The target is a WGR domain-containing protein from Enterobacterales.

Target sequence: MPRFEKGTRFYTLTLEQDLLGDWVVVTVYGRTGSSLGQVRIHAFPDKGEAQRYFDAECVRRLKRGYLSASS

Starting antibody Fv, numbered sequentially along each chain: VH: DVKLVESGGGLVKPGGSLKLSCAASGFKGSGPLMSWVRQTPEKRLEWVAIIFNRIGLDYYSDSVKGRFTISRDNAKNTLYLQMSSLKSEDTAMYYCTRTRYRREGDFGVDYWGQGTSVTVSS VL: DIQMTQSPASLSASVGETVTITCRASGNIDNYVAWYQQKQGKSPQLLVYNTKSLADGVPSRFSGSGSGTQYSLKINSLQPEDFGSYYCQHYNQFPQTFGGGTKLEIK

Folding the sequences together gives this model.
């Protein structure tokens, strides 16, 4: 499960199936040490499309100056 | 035909404990987010706790933090709420909830169980 | 935390009338608003999400509107099955708080 950090900000995401079997990308982001922050979950018709979105989000975080942190 | 069924409610004295269960059936996956919502005798809806399937986070409302523990067993498709140090303010109908997700994102709570009643009284 | 102030708390109306229920958020919630109906003795059921999108099977006499901090649910031409309680909720961030509810009664 990737986690990205930039100063006090964090961004973490997973790829999994929802209750109905659709593939979803789950993102959680906010400021370290505050409340839960924001959760955004997007459903996709197949795993390949979900994986491409997931990979693109990881690349976008690095391009915006986030640093990868092991989970 | 997704179905959520809560159980484990009852009458308990202040300071007591209960463990609520929510069995899910008819679904194809575990779901990314599971939660408990309660409805007080005054009919107010209050969010209680959430647990993520994979992200390894759980969160509690301030009113229950330190007293309640949310957990799950994916093999049994069951969500739990361990309640300890119960107070009269915890008297409520407790609902297990899930959300259906779409391409454009999150949409509130699509699935509610029937609820299980908890009464905390001397 | 963003608080949802729902009004009115109670409303009496006749079959065939049009009613409007409102929610005000204490901060911007970017149209992440849902509305629920709860009939006596039943669990809440989703009516509206994303401010104005109807959940599956919800009649078109229900409509949602709003932006920023001000949101409304409108019920045109009330039917007998529409009487019950209604709740708004924001889901812009956690905690995803609910309005205090509106009890809609037949007059």
């Amino acid at each position: 499960m990737p986690r990205f950090e930039k100063g006090t900000r964090f961004y973490t995401l997973t790829l999994e199936q929802d209750l109905l079997g659709d593939w979803v990308v789950v993102t959680v982001y906010g400021r370290t040490g505050s409340s839960l922050g924001q959760v955004r979950i997007h459903a996709f018709p197949d795993k390949g499309e979900a994986q491409r979105y997931f990979d693109a989000e990881c690349v976008r975080r690095l391009k915006r100056g986030y640093l990868s942190a092991s989970s | 035909d997704v179905k959520l069924v809560e159980s484990g409610g009852g009458l308990v004295k202040p300071g007591g404990s209960l463990k609520l269960s929510c069995a899910a059936s008819g679904f194809k996956g575990s779901g990314p987010l599971m939660s408990w919502v309660r409805q007080t005798p005054e009919k107010r809806l209050e969010w209680v706790a959430i647990i993520f399937n994979r992200i390894g986070l759980d969160y509690y409302s301030d009113s229950v933090k330190g007293r309640f523990t949310i957990s799950r067993d994916n093999a049994k498709n069951t969500l739990y709420l361990q309640m300890s140090s119960l107070k009269s303010e915890d008297t409520a109908m407790y609902y297990c909830t899930r959300t259906r997700y779409r391409r454009e994102g999150d949409f509130g709570v699509d699935y509610w169980g029937q609820g299980t009643s908890v009464t905390v009284s001397s | 935390d963003i608080q949802m102030t729902q009004s009115p708390a109670s409303l009496s109306a006749s079959v065939g009338e049009t009613v409007t229920i409102t929610c005000r958020a204490s901060g911007n919630i970017d149209n992440y608003v849902a509305w629920y109906q709860q009939k006596q003795g039943k669990s809440p059921q989703l009516l509206v999400y994303n401010t104005k999108s109807l959940a599956d099977g919800v009649p078109s006499r229900f409509s949602g509107s709003g932006s920023g901090t001000q949101y409304s649910l409108k019920i045109n031409s009330l039917q007998p099955e529409d009487f019950g309680s209604y709740y708004c909720q924001h889901y812009n961030q956690f905690p995803q708080t609910f309005g205090g509810g509106t009890k809609l009664e037949i007059k």

All structures and binding outcomes here are computed, and none has been tested experimentally.

Design 1 changes VH Ile50 to Phe and VH Tyr59 to Leu. Ile50 has no steady target contact, and Tyr59 only brushes target Ser35. Would these mutations be worth keeping for predicted binding?

Result: No, predicted binding declines sharply, and no reliable pose emerges. The sparse original contacts do not explain this. The starting design remains the current lead.

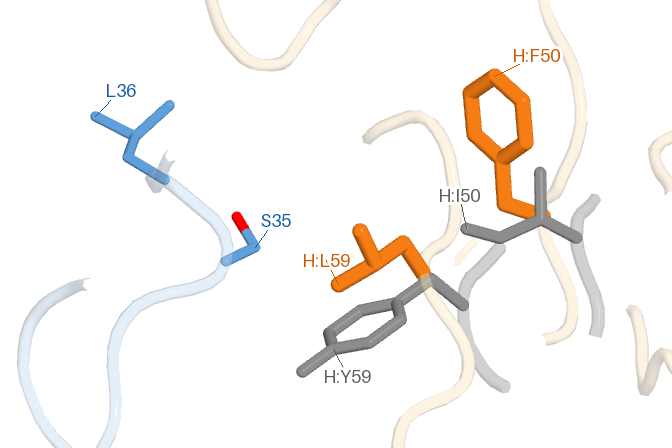
VH Tyr59 to Leu and Ile50 to Phe near target Ser35 and Leu36, with old side chains gray, new ones orange and target residues blue. Throughout, dashed lines are the polar contacts of just the one model drawn; the description keeps to bonds found in a majority of the models.

Design 2 changes VH Ile55 to Val, Tyr59 to Ser and Arg103 to Met, plus VL Phe94 to Trp. Ile55 rests on target Met1, Thr14, Val26 and Val28, while Tyr59 grazes Ser35. Arg103 bonds to target His42 and Glu49, and Phe94 meets Gly37 and Val39. Is this a predicted gain in affinity?

Result: No, predicted affinity drops steeply, with no dependable pose. Methionine cannot keep the Glu49 salt bridge, though any of the mutations may contribute.

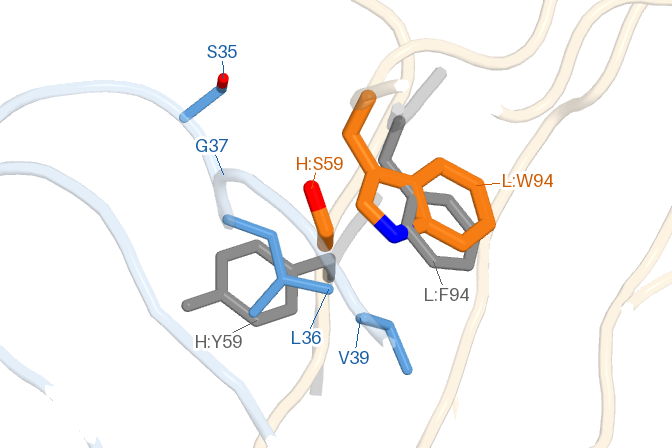
VL Phe94 to Trp and VH Tyr59 to Ser near target Ser35, Leu36, Gly37 and Val39.

Design 3 changes VH Phe52 to Leu, Ile55 to Leu and Asp106 to Thr, plus VL Asn92 to Tyr. Phe52 and Ile55 share target Val26 and Val28, Asp106 skims Ile41, and Asn92 hydrogen-bonds to Arg40. Is the antibody predicted to bind better?

Result: No, worse. Neither leucine packs against target Val26 or Val28, and Tyr92 keeps only the backbone bond to Arg40. Uncovering those hydrophobic strand residues probably outweighs a new contact between VH Tyr101 and target Val24.

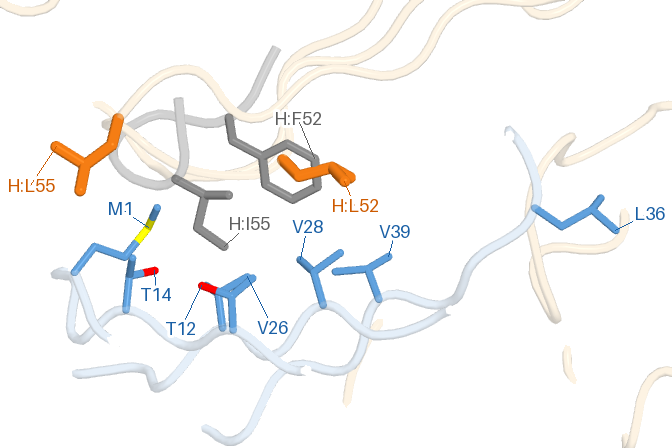
VH Ile55 to Leu and Phe52 to Leu near target Met1, Thr14, Val26, Val28 and Val39.

Design 4 changes VH Lys28 to Met, Gly31 to Arg, Pro32 to Phe and Gly105 to Asn. Lys28 engages target Leu19 and Leu20, and Pro32 nestles against Glu16, Asp18, Val24, Val26 and Ile41. Both glycines contact the target only lightly. Would this variant be expected to bind less well than the current lead?

Result: Yes, much less well, and its placement is uncertain. Bulky replacements for glycine and proline may crowd the interface or reshape the loops.

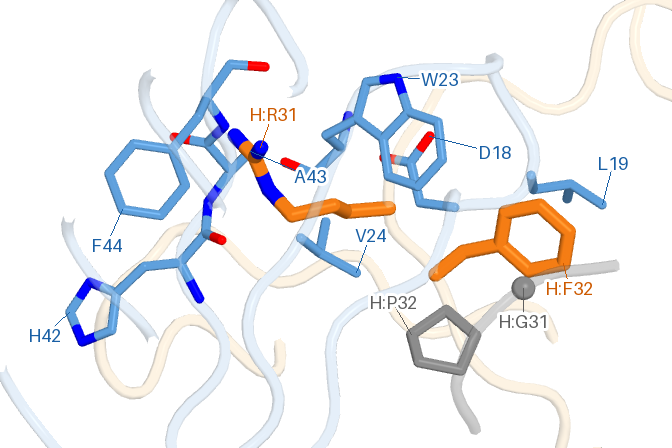
VH Pro32 to Phe and Gly31 to Arg, overlaid on the earlier pose near target Asp18, Leu19, Trp23 and Val24.

Design 5 changes VH Pro32 to Lys and VL Asn92 to Asp. Pro32 sits among the target's acidic and hydrophobic strand residues, and Asn92 bonds to target Arg40. Is predicted binding gained or reduced?

Result: Greatly reduced, with no trustworthy pose. Both new charges look complementary to nearby target residues, but that may not make up for losing proline's compact, rigid ring.

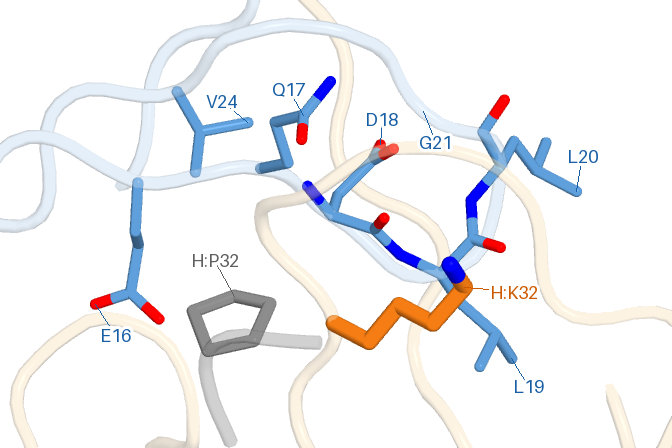
VH Pro32 to Lys, overlaid on the earlier pose near target Glu16, Asp18, Leu19 and Val24.

Design 6 changes VH Tyr101 to Arg and VL Tyr32 to Leu. These tyrosines lie against target Ile41 and Arg40, respectively. Would the pair be worth adopting for predicted binding?

Result: No, predicted binding falls heavily, and the model cannot place the antibody reliably. Flat aromatic rings probably suit this strand, although the two losses cannot be separated.

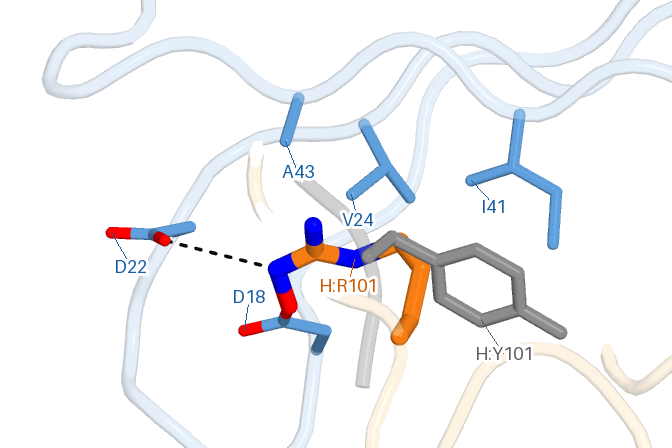
VH Tyr101 to Arg near target Asp18, Asp22, Val24, Ile41 and Ala43.

Design 7 changes VH Asn53 to Leu and Leu57 to Glu. Asn53 hydrogen-bonds to target Glu16, and Leu57 leans on target Val28. Do these mutations raise modelled affinity?

Result: No, they lower it greatly, leaving no convincing pose. Both look mismatched: leucine cannot hydrogen-bond to the acid, and glutamate brings charge to a hydrophobic contact.

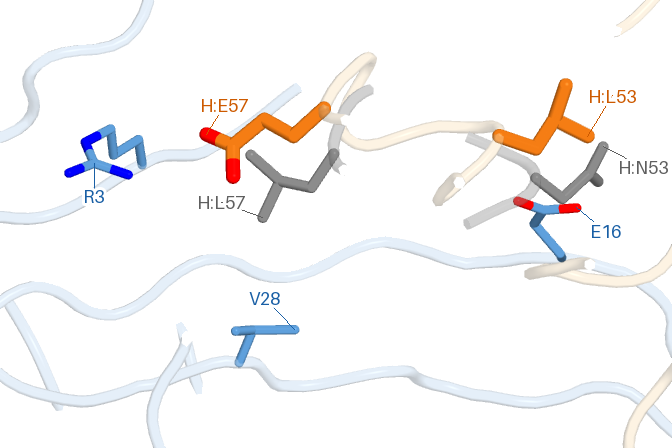
VH Asn53 to Leu and Leu57 to Glu near target Arg3, Glu16 and Val28.

Design 8 changes VH Arg54 to Lys and VL Asn92 to Tyr. Arg54 lies along target Glu16, and Asn92 holds target Arg40 through backbone and side-chain hydrogen bonds. Is the antibody predicted to bind better?

Result: Yes, better, and this becomes the current lead. Lys54 keeps the Glu16 contact and also reaches target Thr14, while Tyr92 retains the backbone bond to Arg40. The slimmer lysine may fit this strand more closely while preserving positive charge, but neither mutation is tested alone.

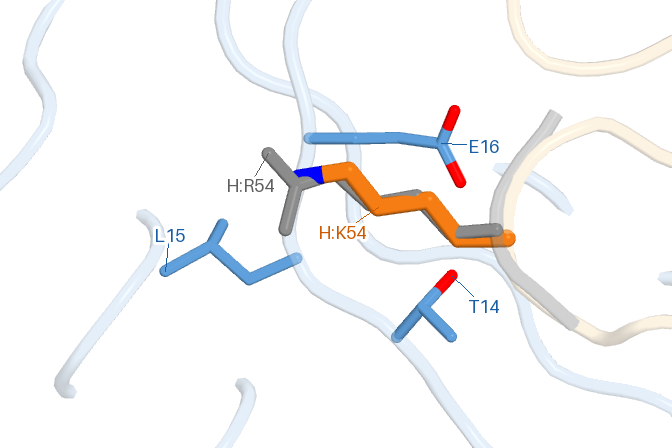
VH Arg54 to Lys beside target Thr14, Leu15 and Glu16.

Design 9 changes VH Ser30 to Arg and Arg103 to Trp, plus VL Tyr92 to Leu and Phe94 to Tyr. Ser30 grazes target Leu19, and Arg103 touches Pro45 and pairs with Glu49. Tyr92 bonds to target Arg40, and Phe94 meets Gly37 and Val39. Is weaker binding than the current lead's expected?

Result: Yes, far weaker, without a credible pose. As in design 2, losing the salt bridge is a plausible cause, but both designs also alter Phe94.

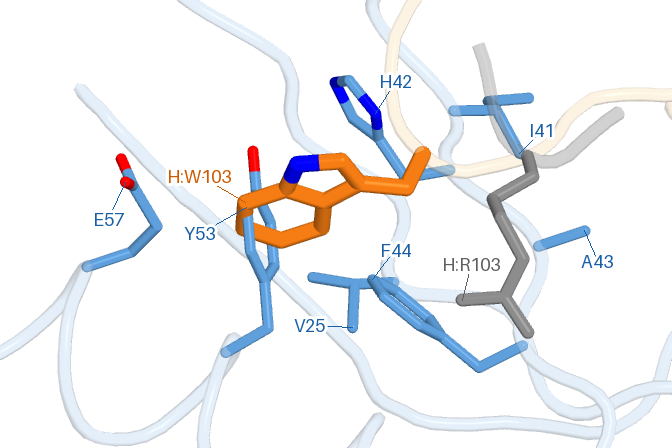
VH Arg103 to Trp, overlaid on the earlier pose near target Ile41, His42, Ala43 and Phe44.

Design 10 changes VH Gly29 to Lys, Thr99 to Phe and Tyr101 to Phe, plus VL Gln93 to His. Gly29 shares a backbone hydrogen bond with target Leu19, which Thr99 brushes. Tyr101 rests on target Ile41, and Gln93 skims Gly37 and Gln38. Is computed binding gained or reduced?

Result: Gained, making this the current lead. Lys29 keeps the backbone bond and adds packing against target Gln17 and Leu19. Phe101 covers target Asp18, Val24 and Ile41, His93 settles against Gln38, and VH Gly105 gains a backbone bond to His42. Phe99 remains marginal. The broader packing probably explains the shared gain.

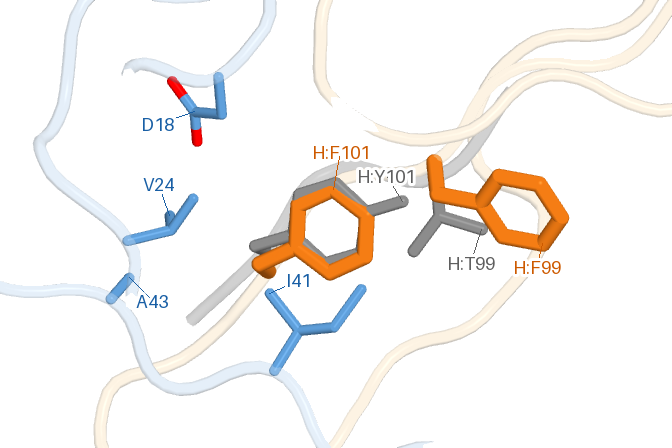
VH Tyr101 to Phe and Thr99 to Phe, with target Asp18, Val24, Ile41 and Ala43.

Design 11 changes VH Pro32 to Asn, Leu33 to Tyr, Asn53 to Leu and Lys54 to Val. Pro32, Asn53 and Lys54 all contact target Glu16, Lys54 also bonds to the Leu15 backbone, and Leu33 grazes Ile41. Do predictions support keeping these mutations?

Result: No, predicted binding declines severely, and no pose is dependable. Stripping polar partners from around target Glu16 is one likely cost, and replacing the proline is another.

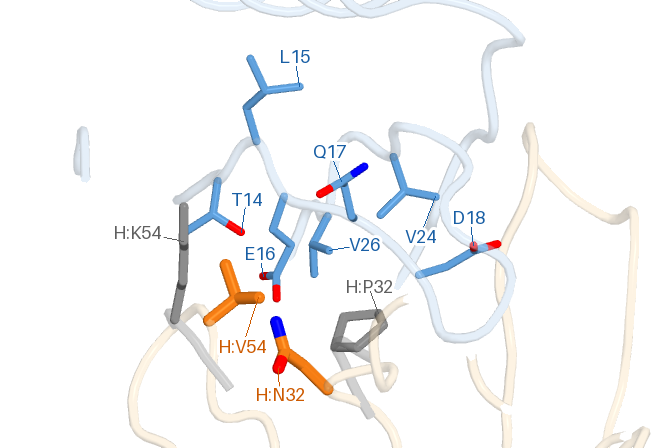
VH Lys54 to Val and Pro32 to Asn, overlaid on the earlier pose near target Thr14, Leu15, Glu16 and Asp18.

Design 12 changes VH Phe52 to Ile and Leu57 to Ile. Phe52 spans target Val26, Val28, Leu36 and Val39, while Leu57 now only brushes Val28 and Leu36. Is this a predicted gain in affinity?

Result: No, it is a large predicted loss, with the placement unresolved. Isoleucine is hydrophobic but probably cannot cover the patch as the ring does.

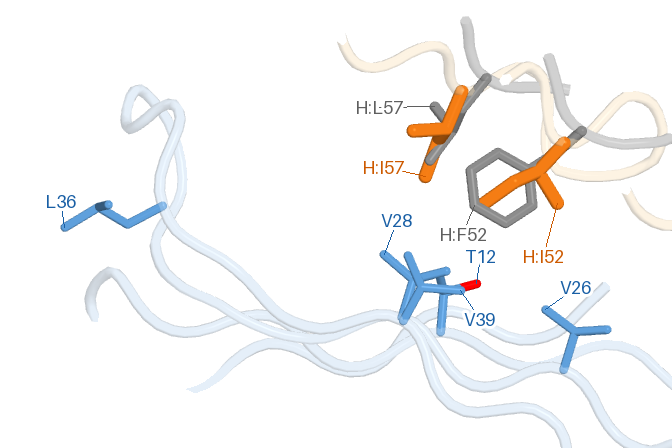
VH Phe52 to Ile and Leu57 to Ile near target Val26, Val28, Leu36 and Val39.

Design 13 changes VH Lys29 to Gly, Ile55 to Leu and Phe99 to Arg, plus VL His93 to Gln. Lys29 lies against target Gln17 and Leu19, Ile55 against Met1, Thr12, Thr14, Val26 and Val28, and His93 against Gln38. Phe99 skims target Leu19. Does the modelled antibody bind better?

Result: No, worse. Positions 29 and 93 lose their packing, VH Phe101 leaves target Asp18, and the backbone bonds to His42 disappear. Leu55 keeps isoleucine's contacts and adds target Leu13, so the cost probably lies elsewhere.

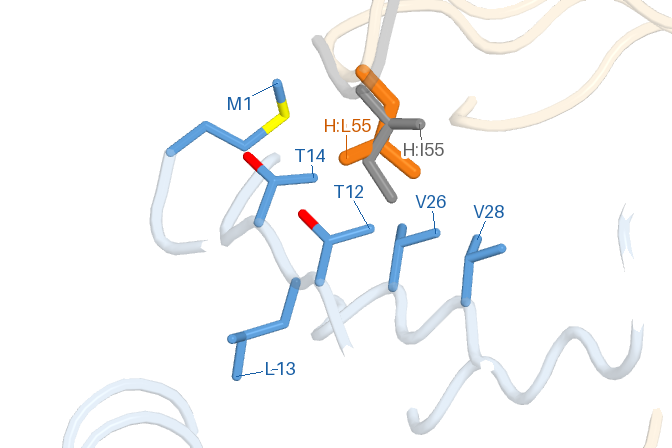
VH Ile55 to Leu among target Met1, Thr12, Leu13, Thr14, Val26 and Val28.

Design 14 changes VH Ser30 to Pro and Asn53 to Gly. Ser30 lightly touches target Leu19, and Asn53 bonds to target Glu16. Would this variant be expected to bind less well than the current lead?

Result: Yes, far less well, with no reliable pose. Glycine, like leucine earlier, forfeits the side-chain hydrogen bond, and proline may distort CDR-H1.

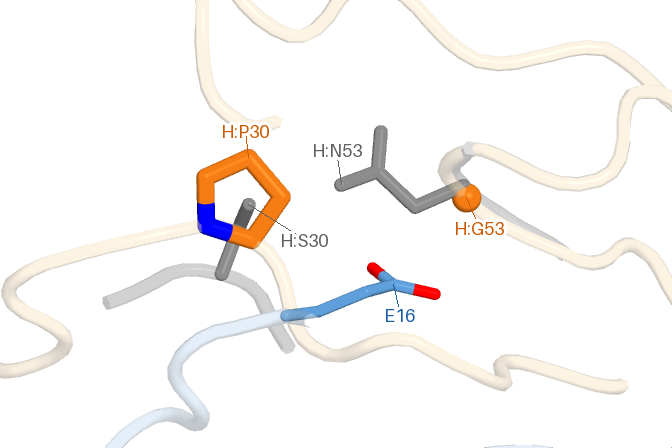
VH Asn53 to Gly and Ser30 to Pro, with target Glu16.

Design 15 changes VH Phe52 to Ile and VL His93 to Gln. Phe52 covers the target's valine-rich patch, and His93 contacts target Gln38. Is predicted binding gained or reduced?

Result: Sharply reduced, and the pose is uncertain. Design 13 carries Gln93 with a milder decline, whereas both Ile52 designs fall heavily, which points toward the missing ring.

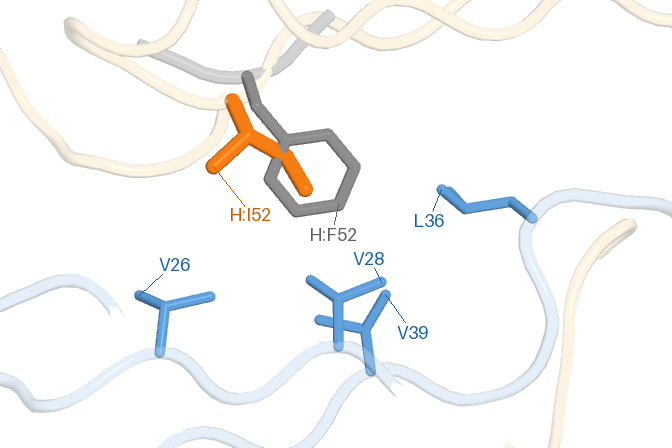
VH Phe52 to Ile near target Val26, Val28, Leu36 and Val39.

Design 16 changes VH Phe27 to Tyr, Gly31 to Glu, Gly105 to Ser and Tyr111 to Asp. Phe27 and Tyr111 press against target Leu19, Gly31 skims Glu16 through Leu19, and Gly105 bonds to His42. Would these mutations be worth keeping for predicted binding?

Result: No, predicted binding declines greatly, and no convincing pose appears. Acids may be unwelcome beside hydrophobic target Leu19 and acidic Glu16 and Asp18, though no single mutation can be blamed.

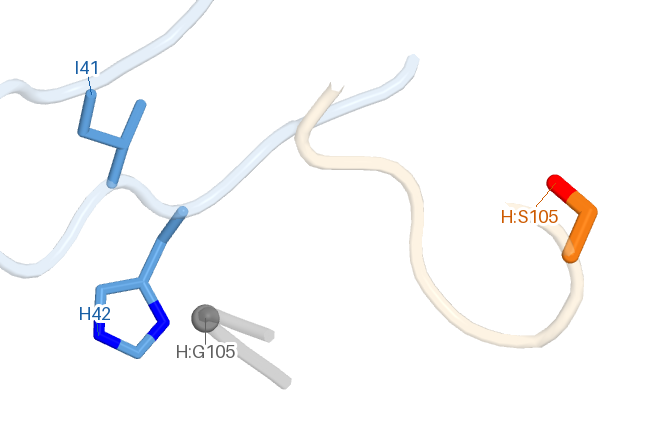
VH Gly105 to Ser, overlaid on the earlier pose near target Ile41 and His42.

Design 10 is the best overall, with far better predicted binding than the start and a moderately confident interface. It carries VH Gly29 to Lys, Arg54 to Lys, Thr99 to Phe and Tyr101 to Phe, plus VL Asn92 to Tyr and Gln93 to His.

Final sequence: VH: DVKLVESGGGLVKPGGSLKLSCAASGFKKSGPLMSWVRQTPEKRLEWVAIIFNKIGLDYYSDSVKGRFTISRDNAKNTLYLQMSSLKSEDTAMYYCTRFRFRREGDFGVDYWGQGTSVTVSS VL: DIQMTQSPASLSASVGETVTITCRASGNIDNYVAWYQQKQGKSPQLLVYNTKSLADGVPSRFSGSGSGTQYSLKINSLQPEDFGSYYCQHYYHFPQTFGGGTKLEIK

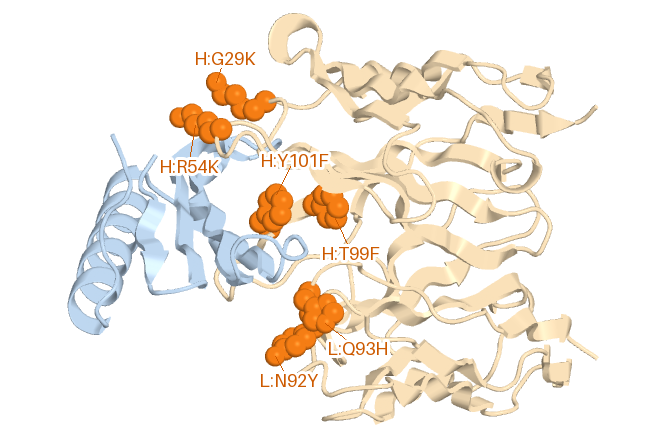
The final complex, with the target pale blue, the antibody pale orange and side chains that differ from the start as orange spheres.

The predictions favor hydrophobic coverage of the target's strands: an aromatic VH Phe52 and aliphatic Ile55 over target Val26 and Val28, VH Phe101 over Val24 and Ile41, and VL Phe94 over Leu36 and Val39. VH Phe27, Lys29 and Tyr111 pack around target Leu19, with compact Pro32 nearby. Polar partners complete the interface: VH Asn53 and Lys54 at target Glu16, VH Arg103 at Glu49, VL Tyr32 and Tyr92 at Arg40, and VL His93 at Gln38.

The predictions argue against shrinking VH Phe52, replacing Pro32, Asn53 or Arg103, enlarging Gly31 or Gly105, and placing acids at hydrophobic contacts. Because every design combines mutations, these preferences remain inferences.